# Reading a nanobody interface on dihydroneopterin aldolase

Let's begin with a tyrosine. It sits on a helix of our target, dihydroneopterin aldolase from Candidatus Endolissoclinum faulkneri, offering a ring to lean against and a hydroxyl for hydrogen bonding. Facing it is our binder, a 114-residue nanobody.

The target: MTEKTHFAEQNDTIESFYTVQISGLVVDFQIGIHNHEQGIRQRVRLDIAIDVSKPKGGFDDDYTRVYCYENIVNSVRALADYGHIRLVETLANRVAKICLTDVRAKRAKVTASKLDVSQDIESVGVKVVHNRHS

The starting nanobody: QVQLVESGGGLVQAGGSLRLSCAASGSKIRRSVTGWYRQAPGKQRELVAAIFVKGNTNYADSVKGRFTLSRDNAKNTVYLQMNSLKPEDTAVYYCNVLNLGEYWGQGTQVTVSS

Here is the predicted structure of the unmutated complex.
């Protein structure tokens, strides 16, 4: 049964990860393709999940051993100061790439939701998944 | 328009040092996540080092302790000091301003001979 050899090799990685979550981060972005969206800011909600390698030897209550979510929050907020972004897909991809700048991060899932699109729609957005080696 | 110019590459013997520079124009890098990447022939581009908005840094395991990244906000330039170079470090090195996504420099070749 050659298929079981592959599954045995994959089991070692399940226990070696933890997930950092940043939920409900709302930032005002200049975003959109339409003329009425130019020169204004719109609320975008970001929900971010980052799968991170566990440190060898455990966490030891040592903040230098853990993924720094503050770097991500600060970088995402600064992203809003870099001018107009046309597509919410572009925004989501940029956030995901920022999340993977720490080599311990293996996968970033980013949901970016525009909150101000329409009165009868709560939000419109996208979810992107970036793997470090996909 | 943002422009990035890498420089400082070259040929060096194993154990030697090089200092790469990434000079930016058209945008300030102080408020950005700026990274160095490298790509060897036939390999995927990989992250080497990054500096975050607040100035803290992150390194790939393969270069930690040998490479040092710094930022000079007055010159709008990021530096990568590469010490104890190995043949495995041979690659084209690129800088990128991740906040803007698609702004890559043209790259600078680093060749480490044994």
């Amino acid at each position: 049964m050659t298929e079981k050899t592959h599954f045995a090799e994959q089991n070692d990685t399940i226990e070696s990860f933890y997930t950092v979550q940043i939920s409900g981060l709302v930032v005002d972005f200049q975003i959109g393709i339409h003329n009425h969206e130019q020169g204004i800011r719109q609320r975008v909600r970001l929900d971010i999940a980052i799968d991170v390698s566990k440190p060898k030897g455990g966490f030891d209550d040592d903040y230098t051993r853990v993924y720094c979510y503050e770097n991500i929050v600060n970088s995402v907020r600064a992203l809003a100061d870099y001018g107009h972004i046309r597509l919410v897909e572009t925004l989501a991809n940029r956030v995901a790439k920022i999340c993977l700048t720490d080599v311990r991060a293996k996968r970033a899932k980013v949901t970016a939701s525009k909150l101000d699109v329409s009165q009868d729609i709560e939000s419109v957005g996208v979810k992107v998944v970036h793997n470090r080696h996909s | 328009q943002v422009q990035l110019v890498e420089s400082g590459g070259g040929l060096v013997q194993a154990g030697g040092s090089l200092r790469l520079s990434c000079a930016a124009s058209g945008s300030k890098i102080r408020r950005s996540v700026t990274g160095w990447y490298r790509q060897a022939p036939g390999k995927q581009r990989e992250l080497v080092a990054a500096i975050f908005v607040k100035g803290n840094t992150n390194y790939a395991d393969s270069v930690k302790g040998r490479f040092t990244l710094s930022r000079d906000n007055a010159k709008n330039t990021v530096y990568l000091q590469m010490n104890s170079l190995k043949p495995e470090d041979t690659a084209v090195y690129y800088c990128n301003v991740l906040n803007l996504g698609e702004y890559w420099g043209q790259g600078t070749q680093v060749t480490v001979s044994s």

Numbering runs sequentially along each chain, without an antibody scheme. Our tyrosine is Y82, and the nanobody's CDR1 and CDR3 both reach it. CDR3 also meets the target's K97, I98 and T101, while CDR2 stretches from the target's helical N71 to its loop residues D102 and V103.

Every structure and outcome here is a model's prediction, untested by experiment. Each mutant is built on the best design so far, the reference, and compared with it.

## 1. S32K+N58V

We start with two nanobody residues. S32, in CDR1, grazes the target's Y82, and N58, in CDR2, lies against the target's D102 and hydrogen-bonds to the backbone of V103.

The mutant scores below the reference, so we leave it behind. K32 reaches the tyrosine and V58 contacts the target's T101 and D102, but the bond to V103 is gone, as is one from the nanobody's K28 backbone to the tyrosine. Valine's lack of a polar group may matter, though either mutation could be responsible.

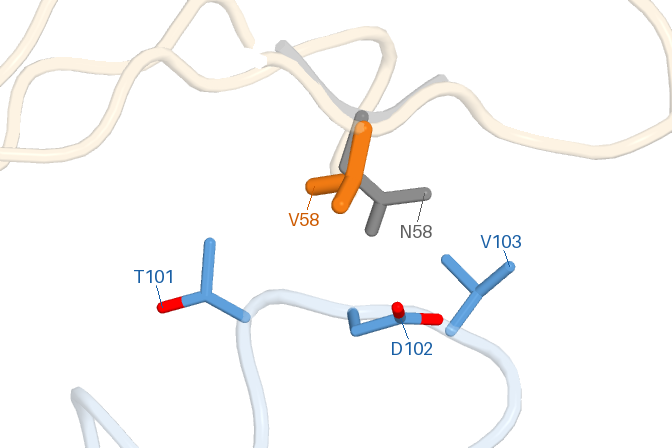
N58V beside the target's T101, D102 and V103, with the old side chain in gray, the new one in orange and target residues in blue. In every panel, a dashed line is a polar contact in that particular model; the description keeps to bonds found in a majority of the models.

## 2. S32L+L98V

Now S32, at the edge of the target's Y82, becomes leucine. In CDR3 we shorten L98, which rests against the target's K97, I98 and T101.

This pair is predicted to impair binding severely and is dropped. The model cannot place the nanobody reliably, so we have no new contacts to read. Valine may be too short, or leucine too bulky.

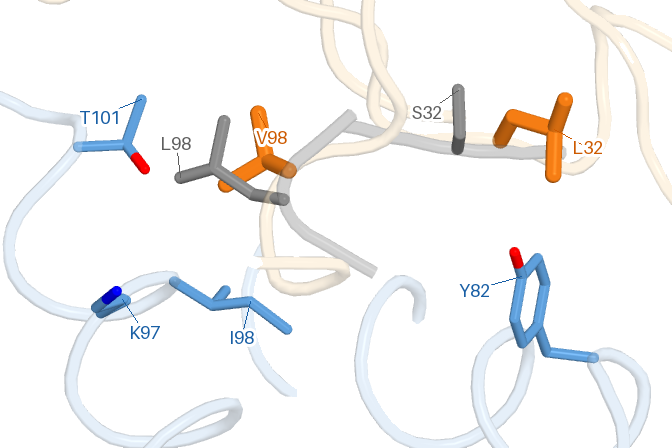
L98V and S32L with the target's Y82, K97, I98 and T101.

## 3. S27M+V33S

Both mutations lie in CDR1, where S27 brushes the target's Y82 and V33 leans on its T101.

The result is computed to be strongly unfavorable, and the reference stands. No dependable complex emerges. Serine gives up valine's nonpolar bulk, but we cannot separate that from the methionine's effect.

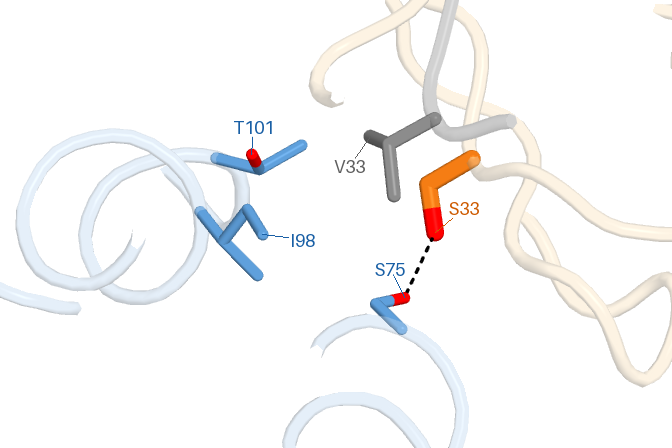
V33S near the target's S75, I98 and T101.

## 4. S32Y+F52Q

Here we add one ring and remove another. The nanobody's S32 has only slight contact with the target's Y82, while F52, in CDR2, spans the target's N71 and T101.

The mutant scores far below the reference and is discarded. Its placement is uncertain. Plausibly, flexible glutamine cannot replace a broad, flat ring, although the added tyrosine could also be at fault.

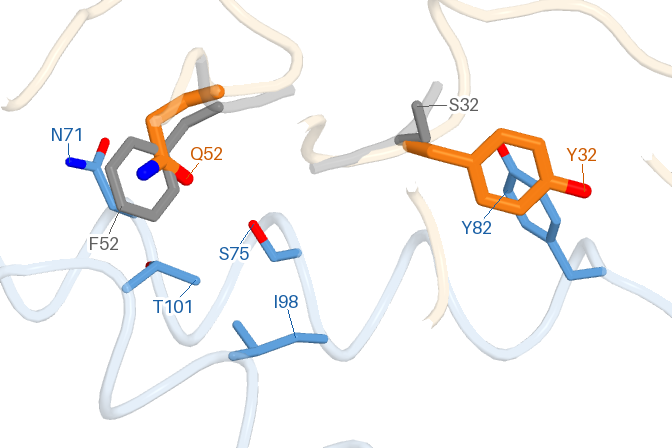
F52Q and S32Y laid onto the earlier design's pose, with the target's N71, S75, Y82, I98 and T101.

## 5. N58G+Y59E

These are neighbors in CDR2. N58 bonds to the backbone of the target's V103, which Y59 only skims.

Together they are predicted to impair binding sharply, so neither is kept. Without a credible pose we can only guess why: glycine removes the bonding side chain, and glutamate adds negative charge near the target's acidic D102.

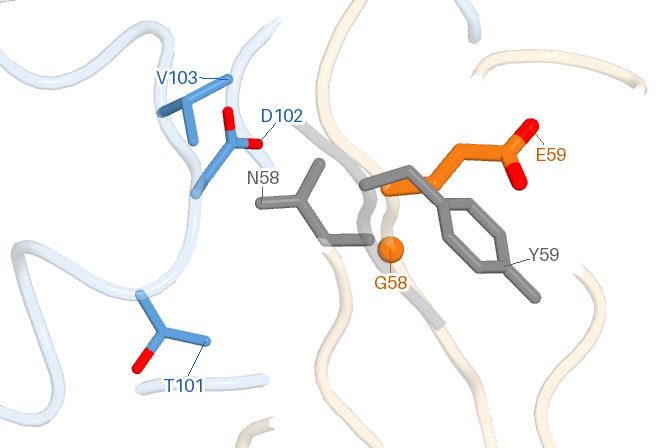
N58G and Y59E by the target's T101, D102 and V103.

## 6. L98I+E102D

Next come two conservative changes in CDR3. L98 touches the target's K97, I98 and T101, and E102 forms a salt bridge with that same lysine.

The mutant scores far above the reference and takes its place. The new isoleucine contacts the target's R94, K97 and I98. The aspartate keeps the salt bridge and also nestles against the lysine, although the nanobody's N56 loses its hydrogen bond to the target's N71. Earlier branching and a shorter acid may seat CDR3 more snugly, but the credit belongs to the pair.

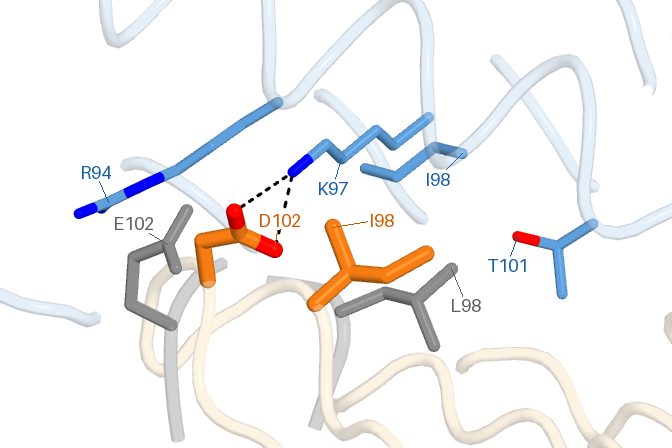
L98I and E102D facing the target's R94, K97, I98 and T101.

## 7. V33H+I98W

The nanobody's V33 now touches the target's I98 and T101, and its own I98 meets the target's R94, K97 and I98. Both become aromatic.

This is computed to be highly unfavorable, and we keep the reference. The model finds no convincing arrangement, perhaps because two rings crowd the same stretch of helix.

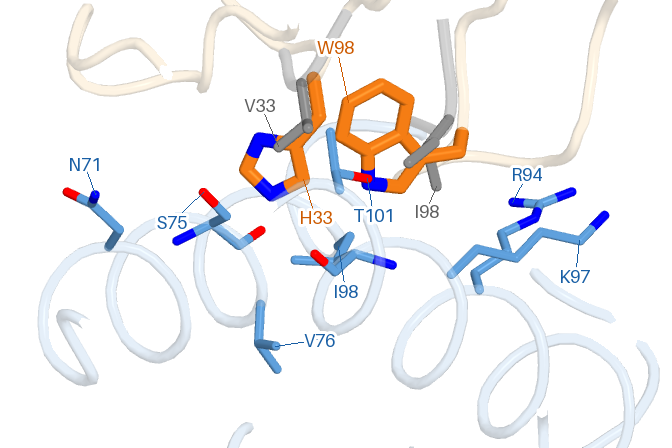
I98W and V33H laid onto the earlier design's pose, around the target's S75, R94, K97, I98 and T101.

## 8. V33M+L100I

We lengthen V33, which lies against the target's I98 and T101, and reshape CDR3's L100, a partner of the target's Y82.

The mutant scores well below the reference and is set aside. Both changes preserve hydrophobicity, yet the complex is poorly defined. Shape may be the problem, though we cannot say at which position.

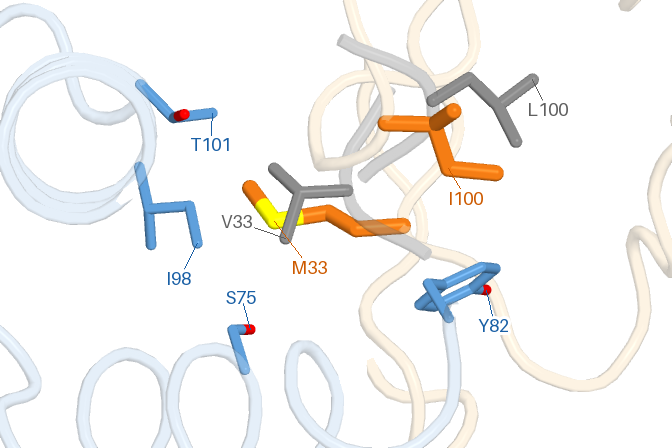
V33M and L100I with the target's S75, Y82, I98 and T101.

## 9. V33T+F52Y

Each mutation introduces a hydroxyl. The nanobody's V33 contacts the target's I98 and T101, and F52 covers the target's N71, T101 and D102.

Predicted binding is greatly impaired, so the reference stays. There is no trustworthy pose to inspect. A hydroxyl buried without a partner is costly, which is one possible explanation.

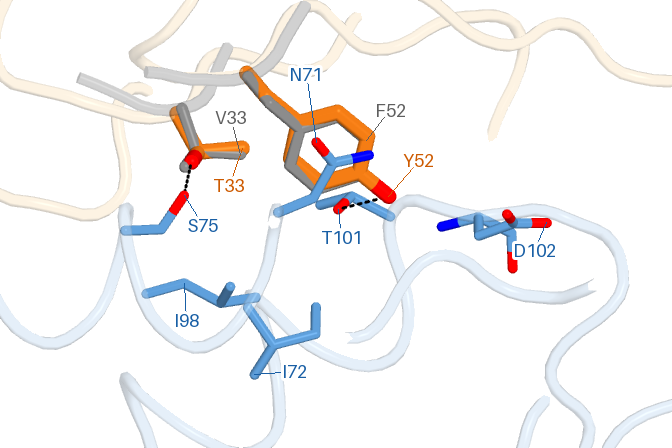
F52Y and V33T among the target's N71, I72, S75, I98, T101 and D102.

## 10. N99E

Now a single mutation adds an acid to CDR3, where N99 sits against the target's L79 and Y82.

It is predicted to improve binding, giving us a new reference. E99 keeps the tyrosine contact but leaves the leucine. Elsewhere, the nanobody's N96 hydrogen-bonds to the target's K97, F52 reaches the target's I72, and framework L47 reaches the target's D102. Negative charge may suit the nearby basic residues, but glutamate makes no salt bridge, so the gain could be indirect.

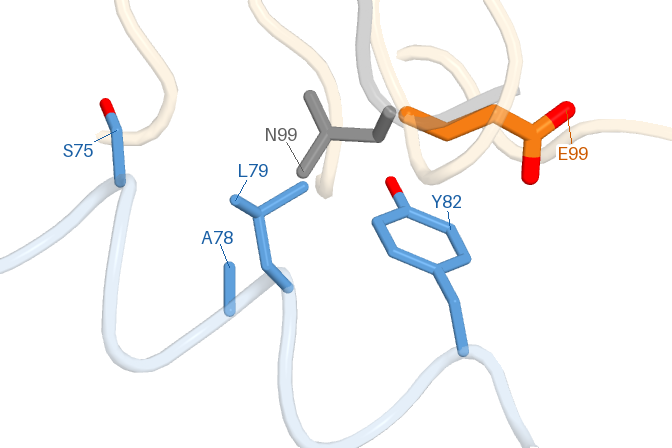
N99E beside the target's S75, A78, L79 and Y82.

## 11. N56D

Let's try an acid in CDR2, where N56 rests against the target's N71.

The mutant scores about level with the reference, which we retain. D56 adds a hydrogen bond to that asparagine, and the nanobody's R31 gains a salt bridge with the target's D81. The cost of pulling charged groups out of water may offset those gains.

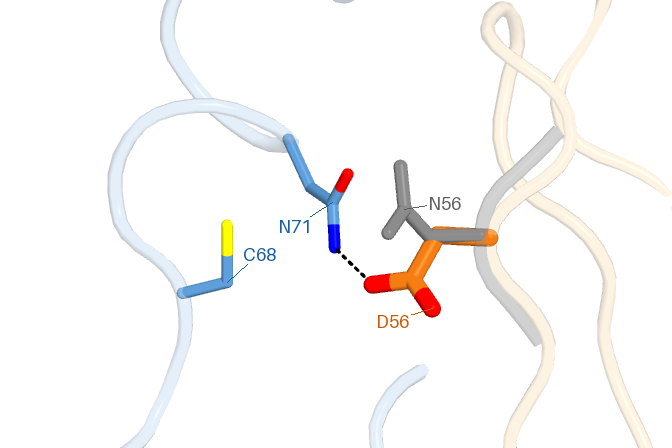
N56D near the target's C68 and N71.

## 12. G101F

The nanobody's G101, in CDR3, scarcely meets the target's R94. We give it a ring.

The change is computed to be unfavorable and is not carried forward. Phenylalanine gets no better hold on the arginine. Meanwhile, the nanobody's F52 loses the target's I72 and D102, and L100 stops resting on the target's Y82. Glycine's flexibility may help the loop settle.

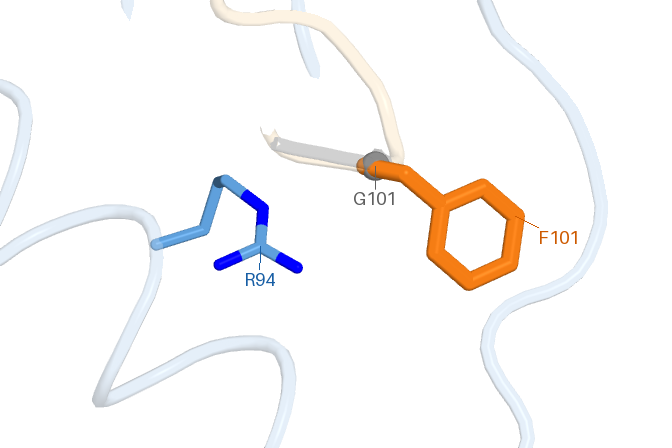
G101F next to the target's R94.

## 13. V33N+L100I

The nanobody's V33 lies against the target's I98 and T101. In this reference, L100 touches the target's Y82, G83 and I85, and its backbone hydrogen-bonds to the target's R94.

The mutant scores above the reference and replaces it. N33 hydrogen-bonds to the target's S75 and T101, and I100 rests against the target's Y82 and R94. The tyrosine trades hydrogen bonds from the nanobody's R31 and S32 for one from S27.

An amide bridging two hydroxyls is an appealing explanation. Mutant 8 also carried L100I, but with methionine at 33 and without N99E, so neither mutation is isolated.

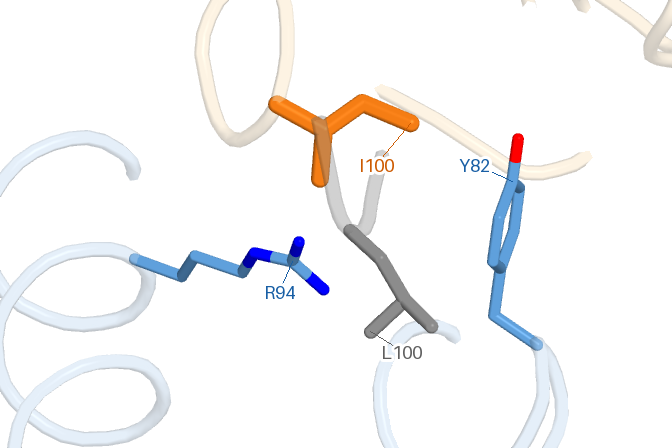
L100I with the target's Y82 and R94, the old binder laid onto the new pose.

## 14. F52N+N58T

Back in CDR2, F52 covers the target's N71, I72, T101 and D102. N58 now hydrogen-bonds to the backbone of the target's T101 and V103.

These mutations are predicted to impair binding heavily, and we drop them. The model settles on no reliable complex. Asparagine offers much less surface than the ring, and threonine may not reach the backbone.

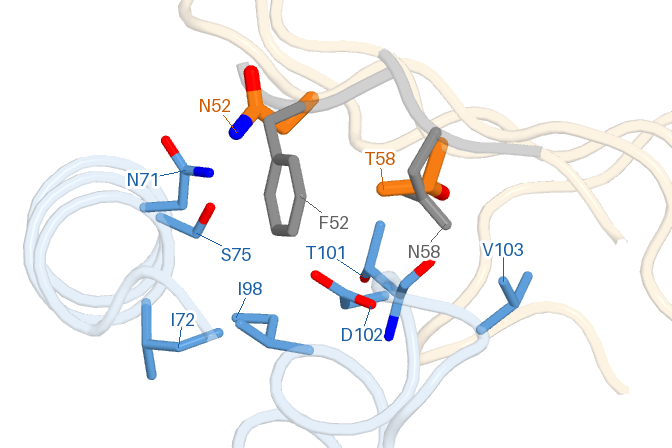
F52N and N58T laid onto the earlier design's pose, with the target's N71, I72, T101, D102 and V103.

## 15. S27N+Y59Q

The nanobody's S27 both touches and hydrogen-bonds to the target's Y82, while Y59 remains at the fringe of the target's V103.

The mutant scores below the reference, which holds. Both new residues reproduce the old contacts, so those do not explain the drop. Farther away, the nanobody's N33 and A50 lose the target's T101, hinting at a shift in the fit.

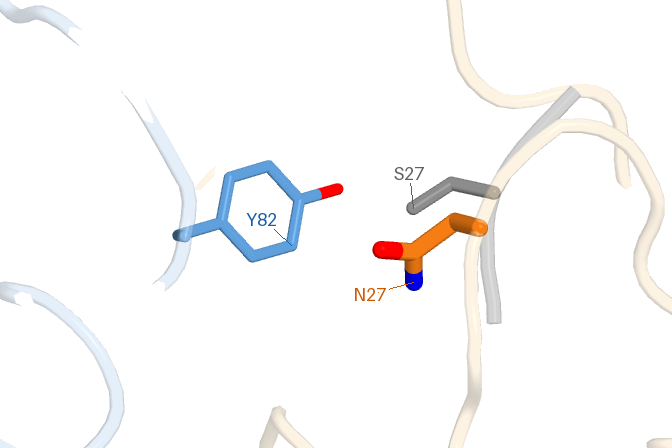
S27N against the target's Y82.

## 16. S27T+I98H

Here we alter S27, bonded to the target's Y82, and the nanobody's I98, now lying on the target's K97 and T101.

The combination is computed to be very unfavorable and is rejected. No well-defined pose results. Polar, flat histidine may be a poor substitute for isoleucine, though threonine's extra methyl could contribute.

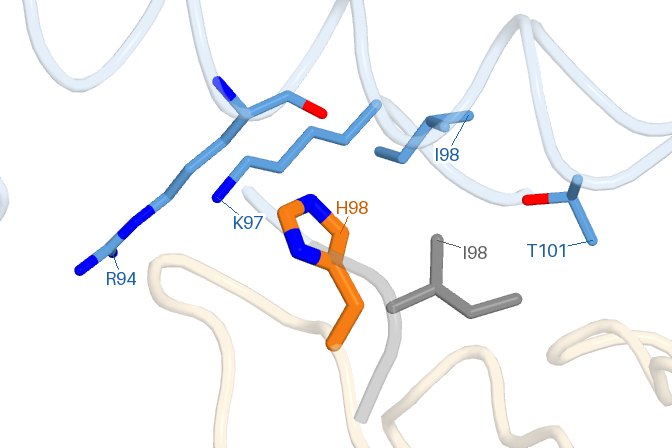
I98H laid onto the earlier design's pose, by the target's R94, K97, I98 and T101.

## 17. N58F

We change only the nanobody's N58, which touches the target's D102 and bonds to the backbone of T101 and V103.

The mutant scores far below the reference and is not adopted. F58 still touches the aspartate but cannot form those hydrogen bonds. The nanobody's N33 also loses the target's T101, and S27 its bond to the target's Y82. The amide seems to anchor the interface, consistent with the setbacks in mutants carrying valine, glycine or threonine here.

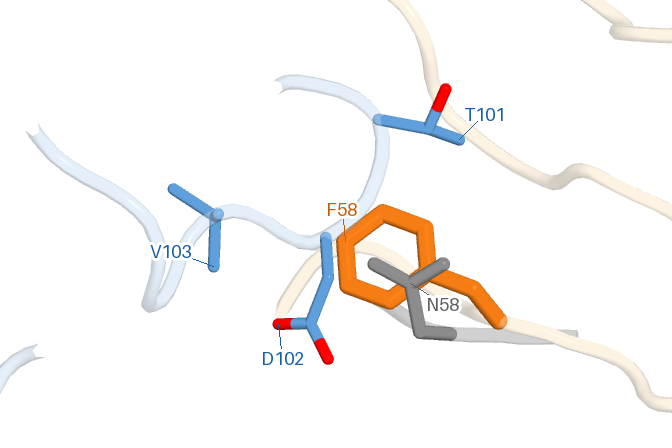
N58F beside the target's T101, D102 and V103.

## What this target wants

Our best design is mutant 13, carrying V33N+L98I+N99E+L100I+E102D. It scores far above the start, with a confidently modelled interface.

Its sequence: QVQLVESGGGLVQAGGSLRLSCAASGSKIRRSNTGWYRQAPGKQRELVAAIFVKGNTNYADSVKGRFTLSRDNAKNTVYLQMNSLKPEDTAVYYCNVIEIGDYWGQGTQVTVSS

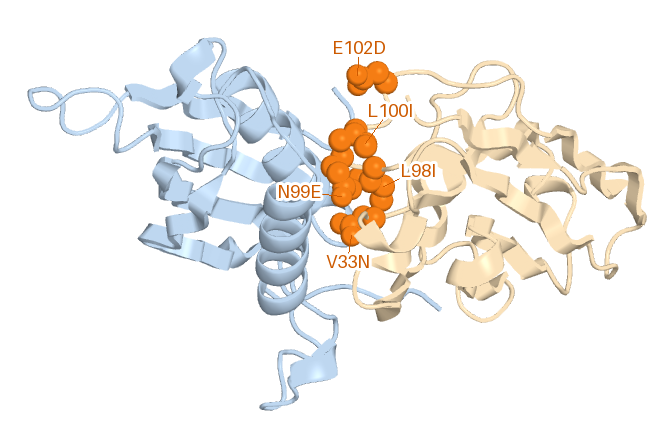
The final complex, with the target in pale blue, the binder in pale orange and side chains that differ from the start as orange spheres.

So what do the predictions favor? Around the target's T101, they favor precisely placed polar groups beside nonpolar contacts. The clearest case is the nanobody's N58, bonding to exposed backbone. N33 links the target's S75 and T101, and F52 spreads its ring from the target's N71 to D102, though changes at 33 and 52 come only in pairs.

In CDR3, they favor branched hydrophobic side chains interleaved with acids. The nanobody's I98 and D102 engage the target's K97, while E99 and I100 meet the target's R94. The tyrosine we began with is held by the nanobody's S27, R31 and I100.

The predictions argue against removing the amide at nanobody position 58 or putting a ring at 101. More tentatively, avoid rings at 33 and 98, larger residues at 32, and replacements for F52. And as N56D shows, an extra hydrogen bond alone need not improve predicted binding.